Engineer: A phenylalanine sits on a loop of the bacterial acyl-CoA thioester hydrolase YbgC, facing two helices of a 73-residue minibinder.

The target sequence is MVSMRPVSGELRDGAHHLPVRVYYEDTDAGGVLYHAGHIRFFERGRTEFLRAIGINQSKLNAAATEDRILFVVRKMTIEYLKPALLDDLLDVVTEVYDIAGPRITLKQELRREGEAIATADVLVISIGGNFRPVKLPQEMVDLMWSAGA

The starting binder is SELEKAQREEFDKLIDEMLKSVKGPPSEPDEGLRQIKQIFSNASPEEKKIILKQLREGHKEMLEMDKEEEEQQ

Folding the sequences together gives this model.
């Protein structure tokens, strides 16, 4: 039996780092990473950041309605600095910038060999089972900030 | 049904308004959005009515938070 584990990245230097490879499926006809590809890579970075700090989204989603927490991207501002190409190895960097009640501001980058090729400012809202903004529980606030230390 | 079609159209509009600042090709759903879509899709027409009411109020609260943030700048 072969045991397989997905690459989850690592926490270092106050941020989460996830390696991703640009595959054919991620590129346009010219071999350049689609903007949708950037968005998917940034999402993977956020997902693996949460996993690394002990927040499991599937468990939060499965909780009873009154205890359920969902994270929704309210706003994402992306700057496309340089193209990424087929076979590039990128580092998806995710850092917590601010937390204010239900509002979580993240700063993310796609880097190639340490050089930023795209950046994102991401506003995430925590919402409850009634689909209204809810203050991020203190336990999660503490976890998110501990990753920045 | 005509009711379910109208409910789906309002749901899609609300979701788009909640995510309006993402530009680019057809959006990839995020993790929370996928869960919201699944909950709505599995709901009865009466449950969908409740969900839409909740989403309208949640969006209004998000807009109020946006205004308060701008005023603090």

Analyst: That is target F131, met by the binder's I36, I39, I51 and L55. Residues are the binder's unless I mark them as the target's. Every structure and binding change here is a computational prediction, not an observation.

Engineer: Is Q38E/H59F bad news for binding?

Analyst: No, it's predicted to be very good news, and both substitutions carry forward. Neither new residue, in helices 2 and 3, holds a steady contact, though H59 grazed target R74. The effect may be indirect: S21 and the K23 backbone now hydrogen-bond to target R74, replacing a bond from M18.

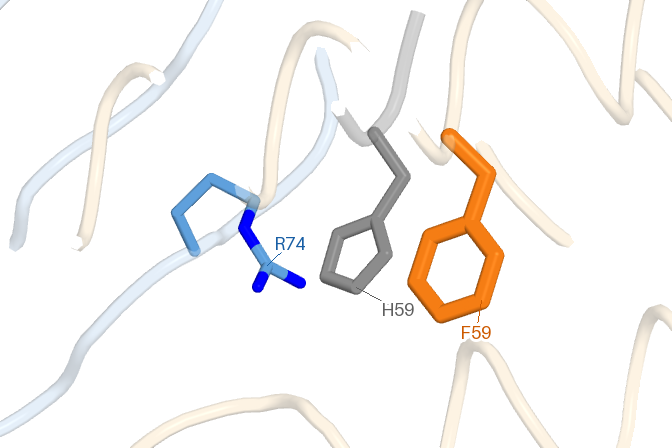
H59F near target R74, with the old side chain gray, the new one orange and target residues blue. Here and below, any dashes link polar atoms that lie close in one sampled model; the discussion ignores those that don't recur across predictions.

Engineer: Does E31K/L63Q make the binder stickier?

Analyst: No, far less sticky in the model. In helix 2, E31 made a backbone hydrogen bond to target E43 despite their like charges. Lysine offers the opposite charge yet hardly reaches it. Q63 loses a faint contact with target R74, and K23 loses its backbone bond there.

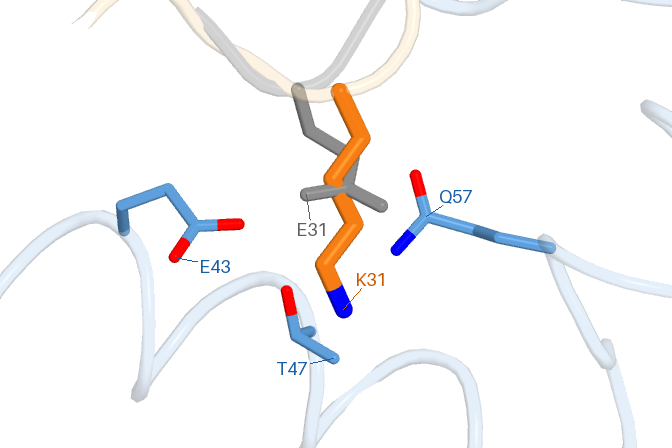
E31K with target E43, T47 and Q57.

Engineer: Is I39M/E69S beneficial, detrimental or neutral?

Analyst: Strongly detrimental, as predicted. M39 still lies against target R68 and F131, but S69, in helix 3, loses the salt bridge to target R103. That loss could be responsible, as could replacing a branched side chain with a more flexible one.

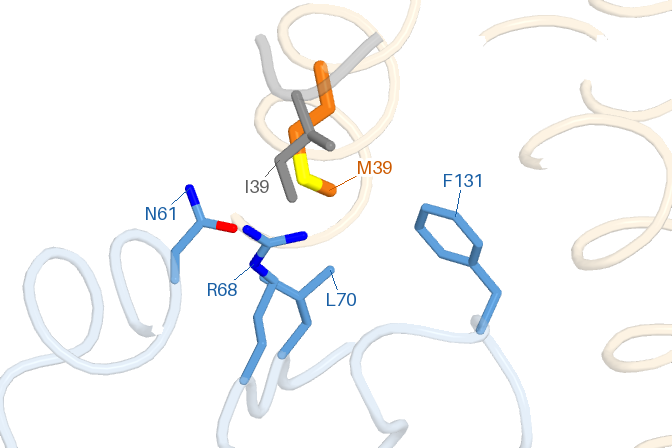
I39M with target N61, R68, L70 and F131.

Engineer: Does R34E/E61D gain or lose affinity against the best design so far?

Analyst: Neither; predicted affinity is about conserved, and the pair isn't kept. Position 34 gives up its salt bridge to target E43, while D61 forms one with target R132 and stays against target P133. The changes may offset each other.

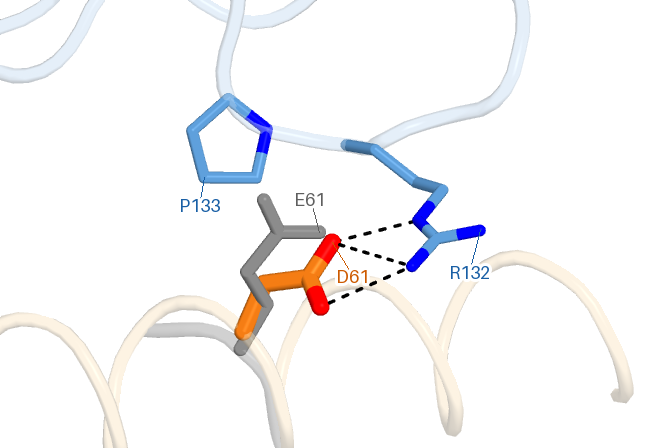
E61D with target R132 and P133.

Engineer: Does P25A/M62E spell trouble?

Analyst: Yes, predicted binding is weaker. In the loop, P25 rested on target I39 and I78, which alanine no longer holds, and K23 loses its backbone bonds to the target strand. E62 trades packing on target R74 for a salt bridge to target R103, perhaps at the cost of putting charge against nonpolar target I125 and P133.

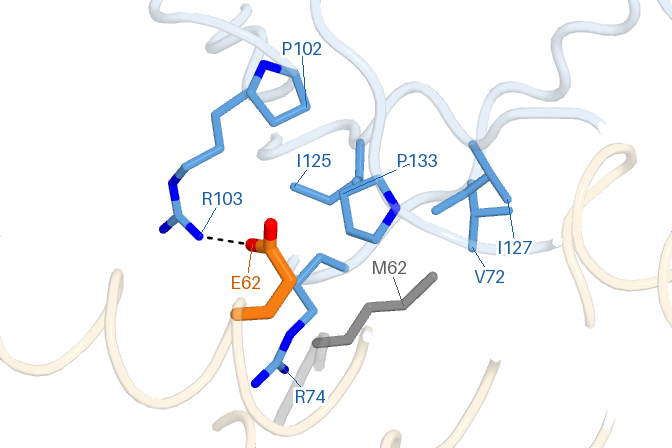
M62E with target R74, R103, I125 and P133.

Engineer: Is I39A/L63A any stickier?

Analyst: No, it's expected to be much less sticky. Alanine at 39 loses target R68 and only brushes target F131, probably leaving a hydrophobic gap. Position 63 remains marginal to target R74, while S21 and K23 lose their bonds to that arginine and M18 and K20 take over.

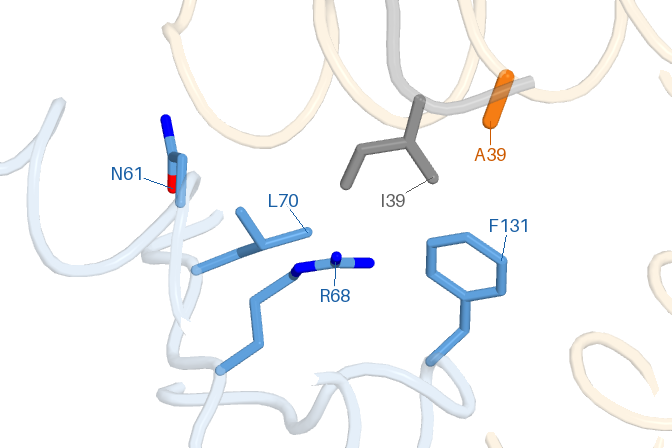
I39A with target N61, R68, L70 and F131.

Engineer: Which label fits D30V/I39R?

Analyst: Detrimental, by the prediction. Valine cannot replace the hydrogen bond from the loop's D30 to the backbone of target V73. R39 keeps contact with target F131 and bonds to the backbone of target G129, but brings positive charge close to target R68.

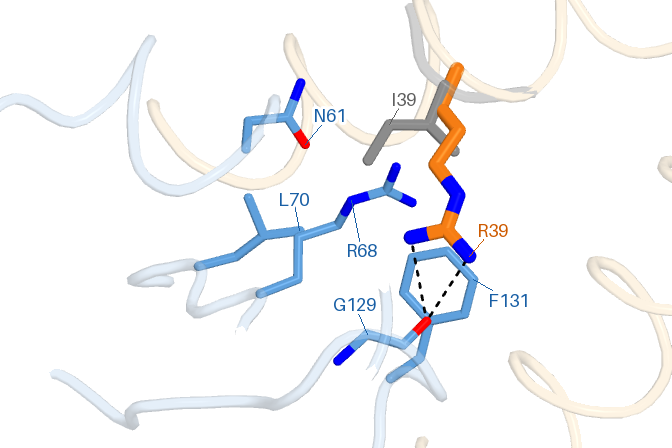
I39R with target R68, G129 and F131.

Engineer: Where does G32D/Q54K leave affinity?

Analyst: It loses a great deal of predicted affinity, with no reliable pose to inspect. G32, in helix 2, lay just against target F71 and V72, and Q54, in helix 3, against target N130. Aspartate may crowd the glycine's spot, but that is inference.

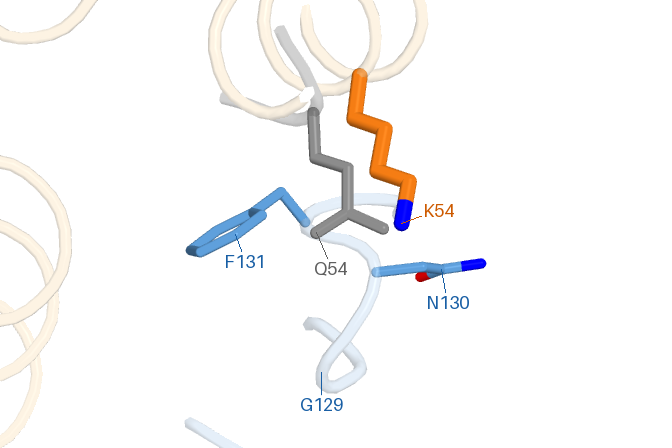
Q54K with target G129, N130 and F131.

Engineer: Is P26L/S41D bad news?

Analyst: No, the model makes it very good news, and this becomes the best design so far. The loop's P26 only skimmed target I39, whereas leucine settles on target V73, as V22 now does too. Covering that nonpolar strand residue plausibly helps. D41, in helix 2, has no steady contact, like the serine before it, though its share can't be separated.

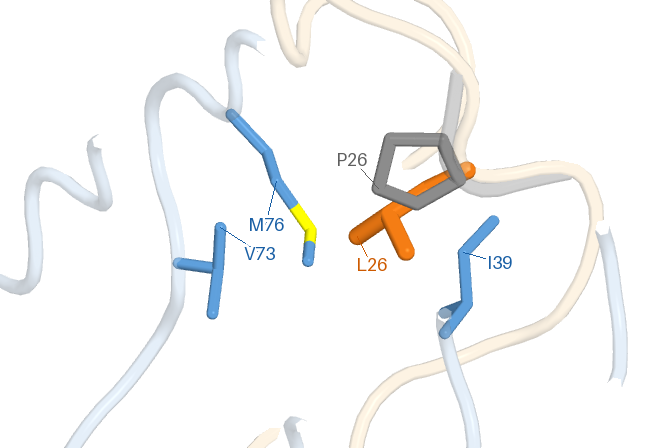
P26L with target I39, V73 and M76.

Engineer: Does I36V/I39T add stickiness?

Analyst: No, modelled stickiness falls sharply. Both smaller residues keep target F131, but V36 loses target L70, and T39 loses target N61 and R68. Reaching the phenylalanine seems insufficient without filling the space around it.

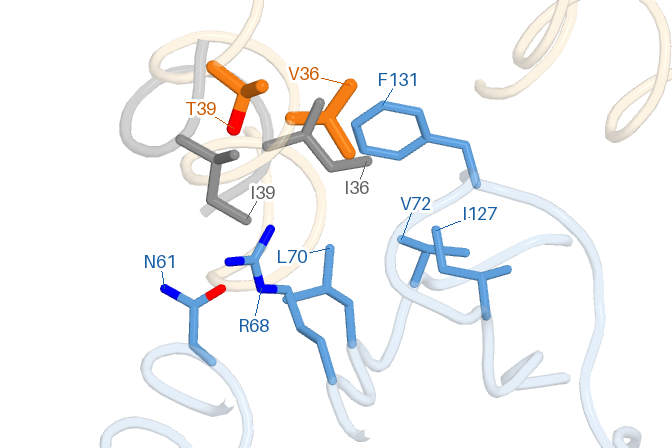
I36V and I39T with target N61, R68, L70 and F131.

Engineer: How would you label V22T/E31Q?

Analyst: Neutral in the prediction, so it isn't adopted. T22 preserves valine's packing on target V73 and R74 and adds a hydrogen bond to the arginine. Q31 keeps the backbone bond to target E43 without the like charge. Lost packing elsewhere, Q35 on target N61 and I36 on target L70, may cancel any benefit.

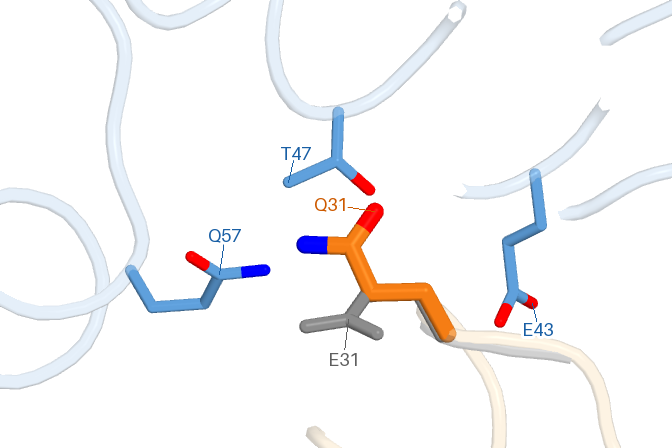
E31Q with target E43, T47 and Q57.

Engineer: Does L19V/S27K gain or lose affinity?

Analyst: It gains predicted affinity, and both substitutions stay. Neither position, in helix 1 and the loop, steadily touches the target before or after. E31 gains packing on target E43 and T47, while E57 loses its salt bridge to target R132. The contacts offer no direct explanation.

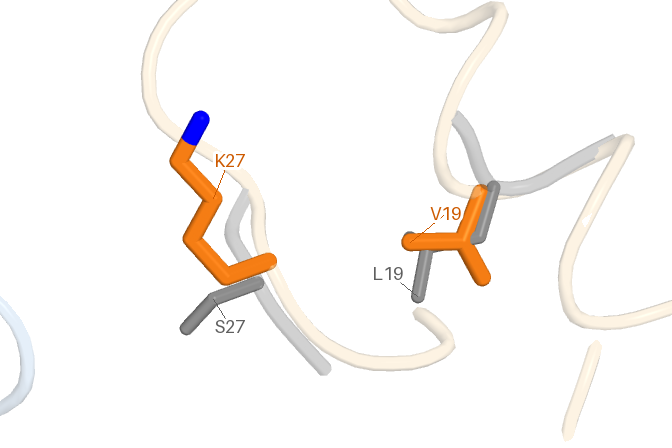
L19V and S27K, with no target residue close enough to draw.

Engineer: Does G24A/E57W hurt binding?

Analyst: Yes, badly, according to the model. A24 sits more firmly on target M76 than glycine did, but P25 loses that contact and V22 loses target V73, so the methyl group may shift the loop. W57, in helix 3, only grazes target R132, as glutamate did.

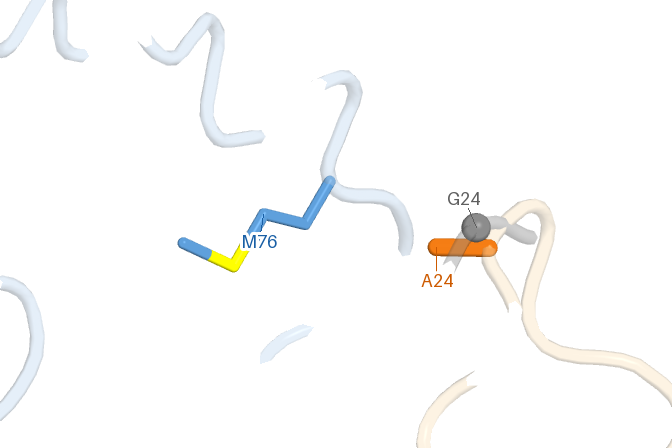
G24A with target M76.

Engineer: Does G32Y/E61P make it stickier?

Analyst: No, it's predicted to be far less sticky, and no trustworthy pose emerges. Tyrosine may not fit beside target F71 and V72. Proline removes the carboxylate that paired with target R132 and could disrupt helix 3. Either might suffice.

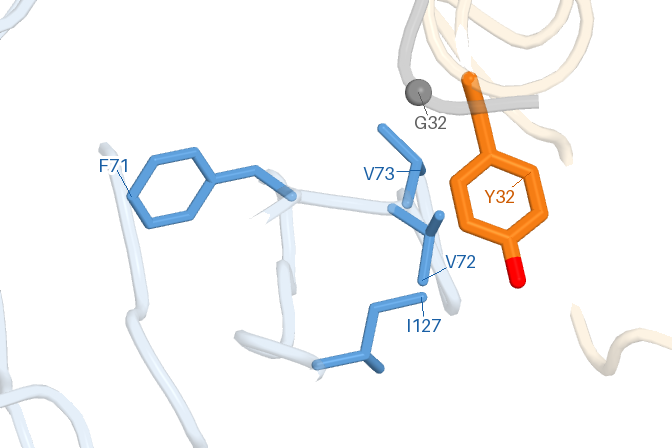
G32Y laid onto the earlier design's pose, with target F71, V72, V73 and I127.

Engineer: What label does D30E/G32D earn?

Analyst: Severely detrimental, in the model. D32 now presses on target F71 and V72 and takes over the bond to the backbone of target V73. The longer E30 instead pairs with target R46, near the like charge of target E43, and E31 loses target T47. The new contacts seem to come at the expense of the original fit.

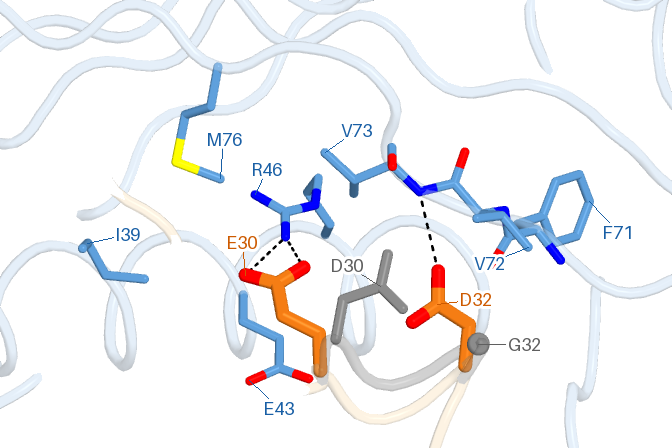
D30E and G32D with target E43, R46, F71, V72 and V73.

Engineer: What happens to affinity with G58E/F59H?

Analyst: Predicted affinity drops steeply, and the pose is too uncertain to read. G58, in helix 3, lightly met target F131, R132 and P133, where glutamate may lack room. F59 grazed target R74, and restoring histidine undoes part of the first round, so blame can't be assigned.

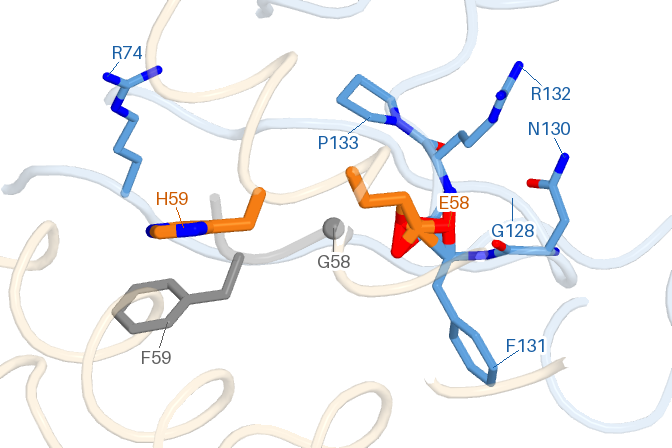
G58E and F59H with target R74, F131, R132 and P133.

Engineer: Is Q35R/I36M bad news?

Analyst: Yes, very bad news for predicted binding. In helix 2, Q35 bonded to the backbone of target Q57. Arginine bonds to that of target N61 instead and approaches positive target R68, possibly meeting repulsion. M36 keeps target L70 and F131, though perhaps with a poorer shape, and M62 loses target V72.

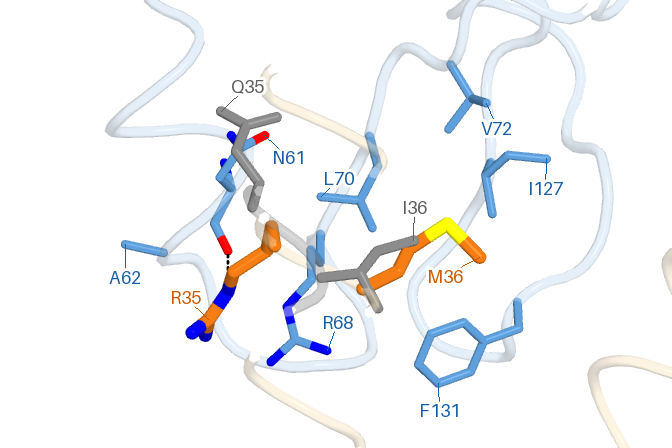
Q35R and I36M with target N61, R68, L70 and F131.

Engineer: Which design is best overall?

Analyst: The one carrying L19V/P26L/S27K/Q38E/S41D/H59F, predicted to bind far better than the start, with a confidently modelled interface.

Its sequence is SELEKAQREEFDKLIDEMVKSVKGPLKEPDEGLRQIKEIFDNASPEEKKIILKQLREGFKEMLEMDKEEEEQQ

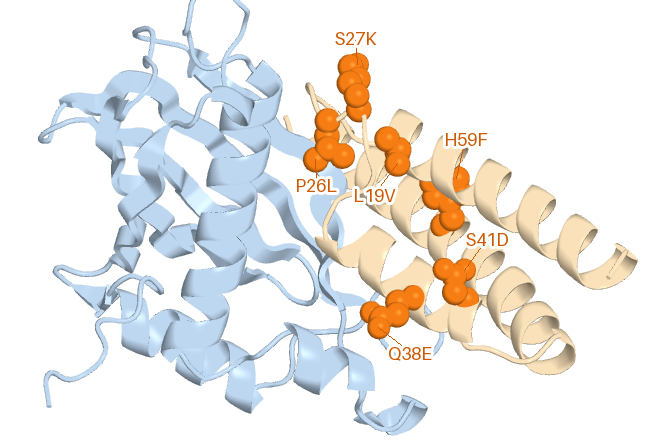
The final complex, with the target pale blue, the binder pale orange and side chains that differ from the start as orange spheres.

Engineer: What does this target want from a binder?

Analyst: The predictions favor a hydrophobic cluster around target F131: isoleucines at 36 and 39, supported by I51 and L55. Methionines at 62 and 65 cover the nonpolar surface from target I125 and I127 to target P102 and P133.

Along the target strand from V73 to M76, they favor hydrogen bonds from S21, the K23 backbone and D30, with P25 packed alongside and leucine at 26. Acidic residues at 61, 66, 68 and 69 complement target R132, R74 and R103. Some favored substitutions make no steady contact, so the binder's own shape may matter too.

They argue against shrinking 36 or 39, placing arginine near target R68, lysine at 31, and replacing the glycines at 24, 32 and 58. Since substitutions come in pairs, each single-position lesson remains an inference.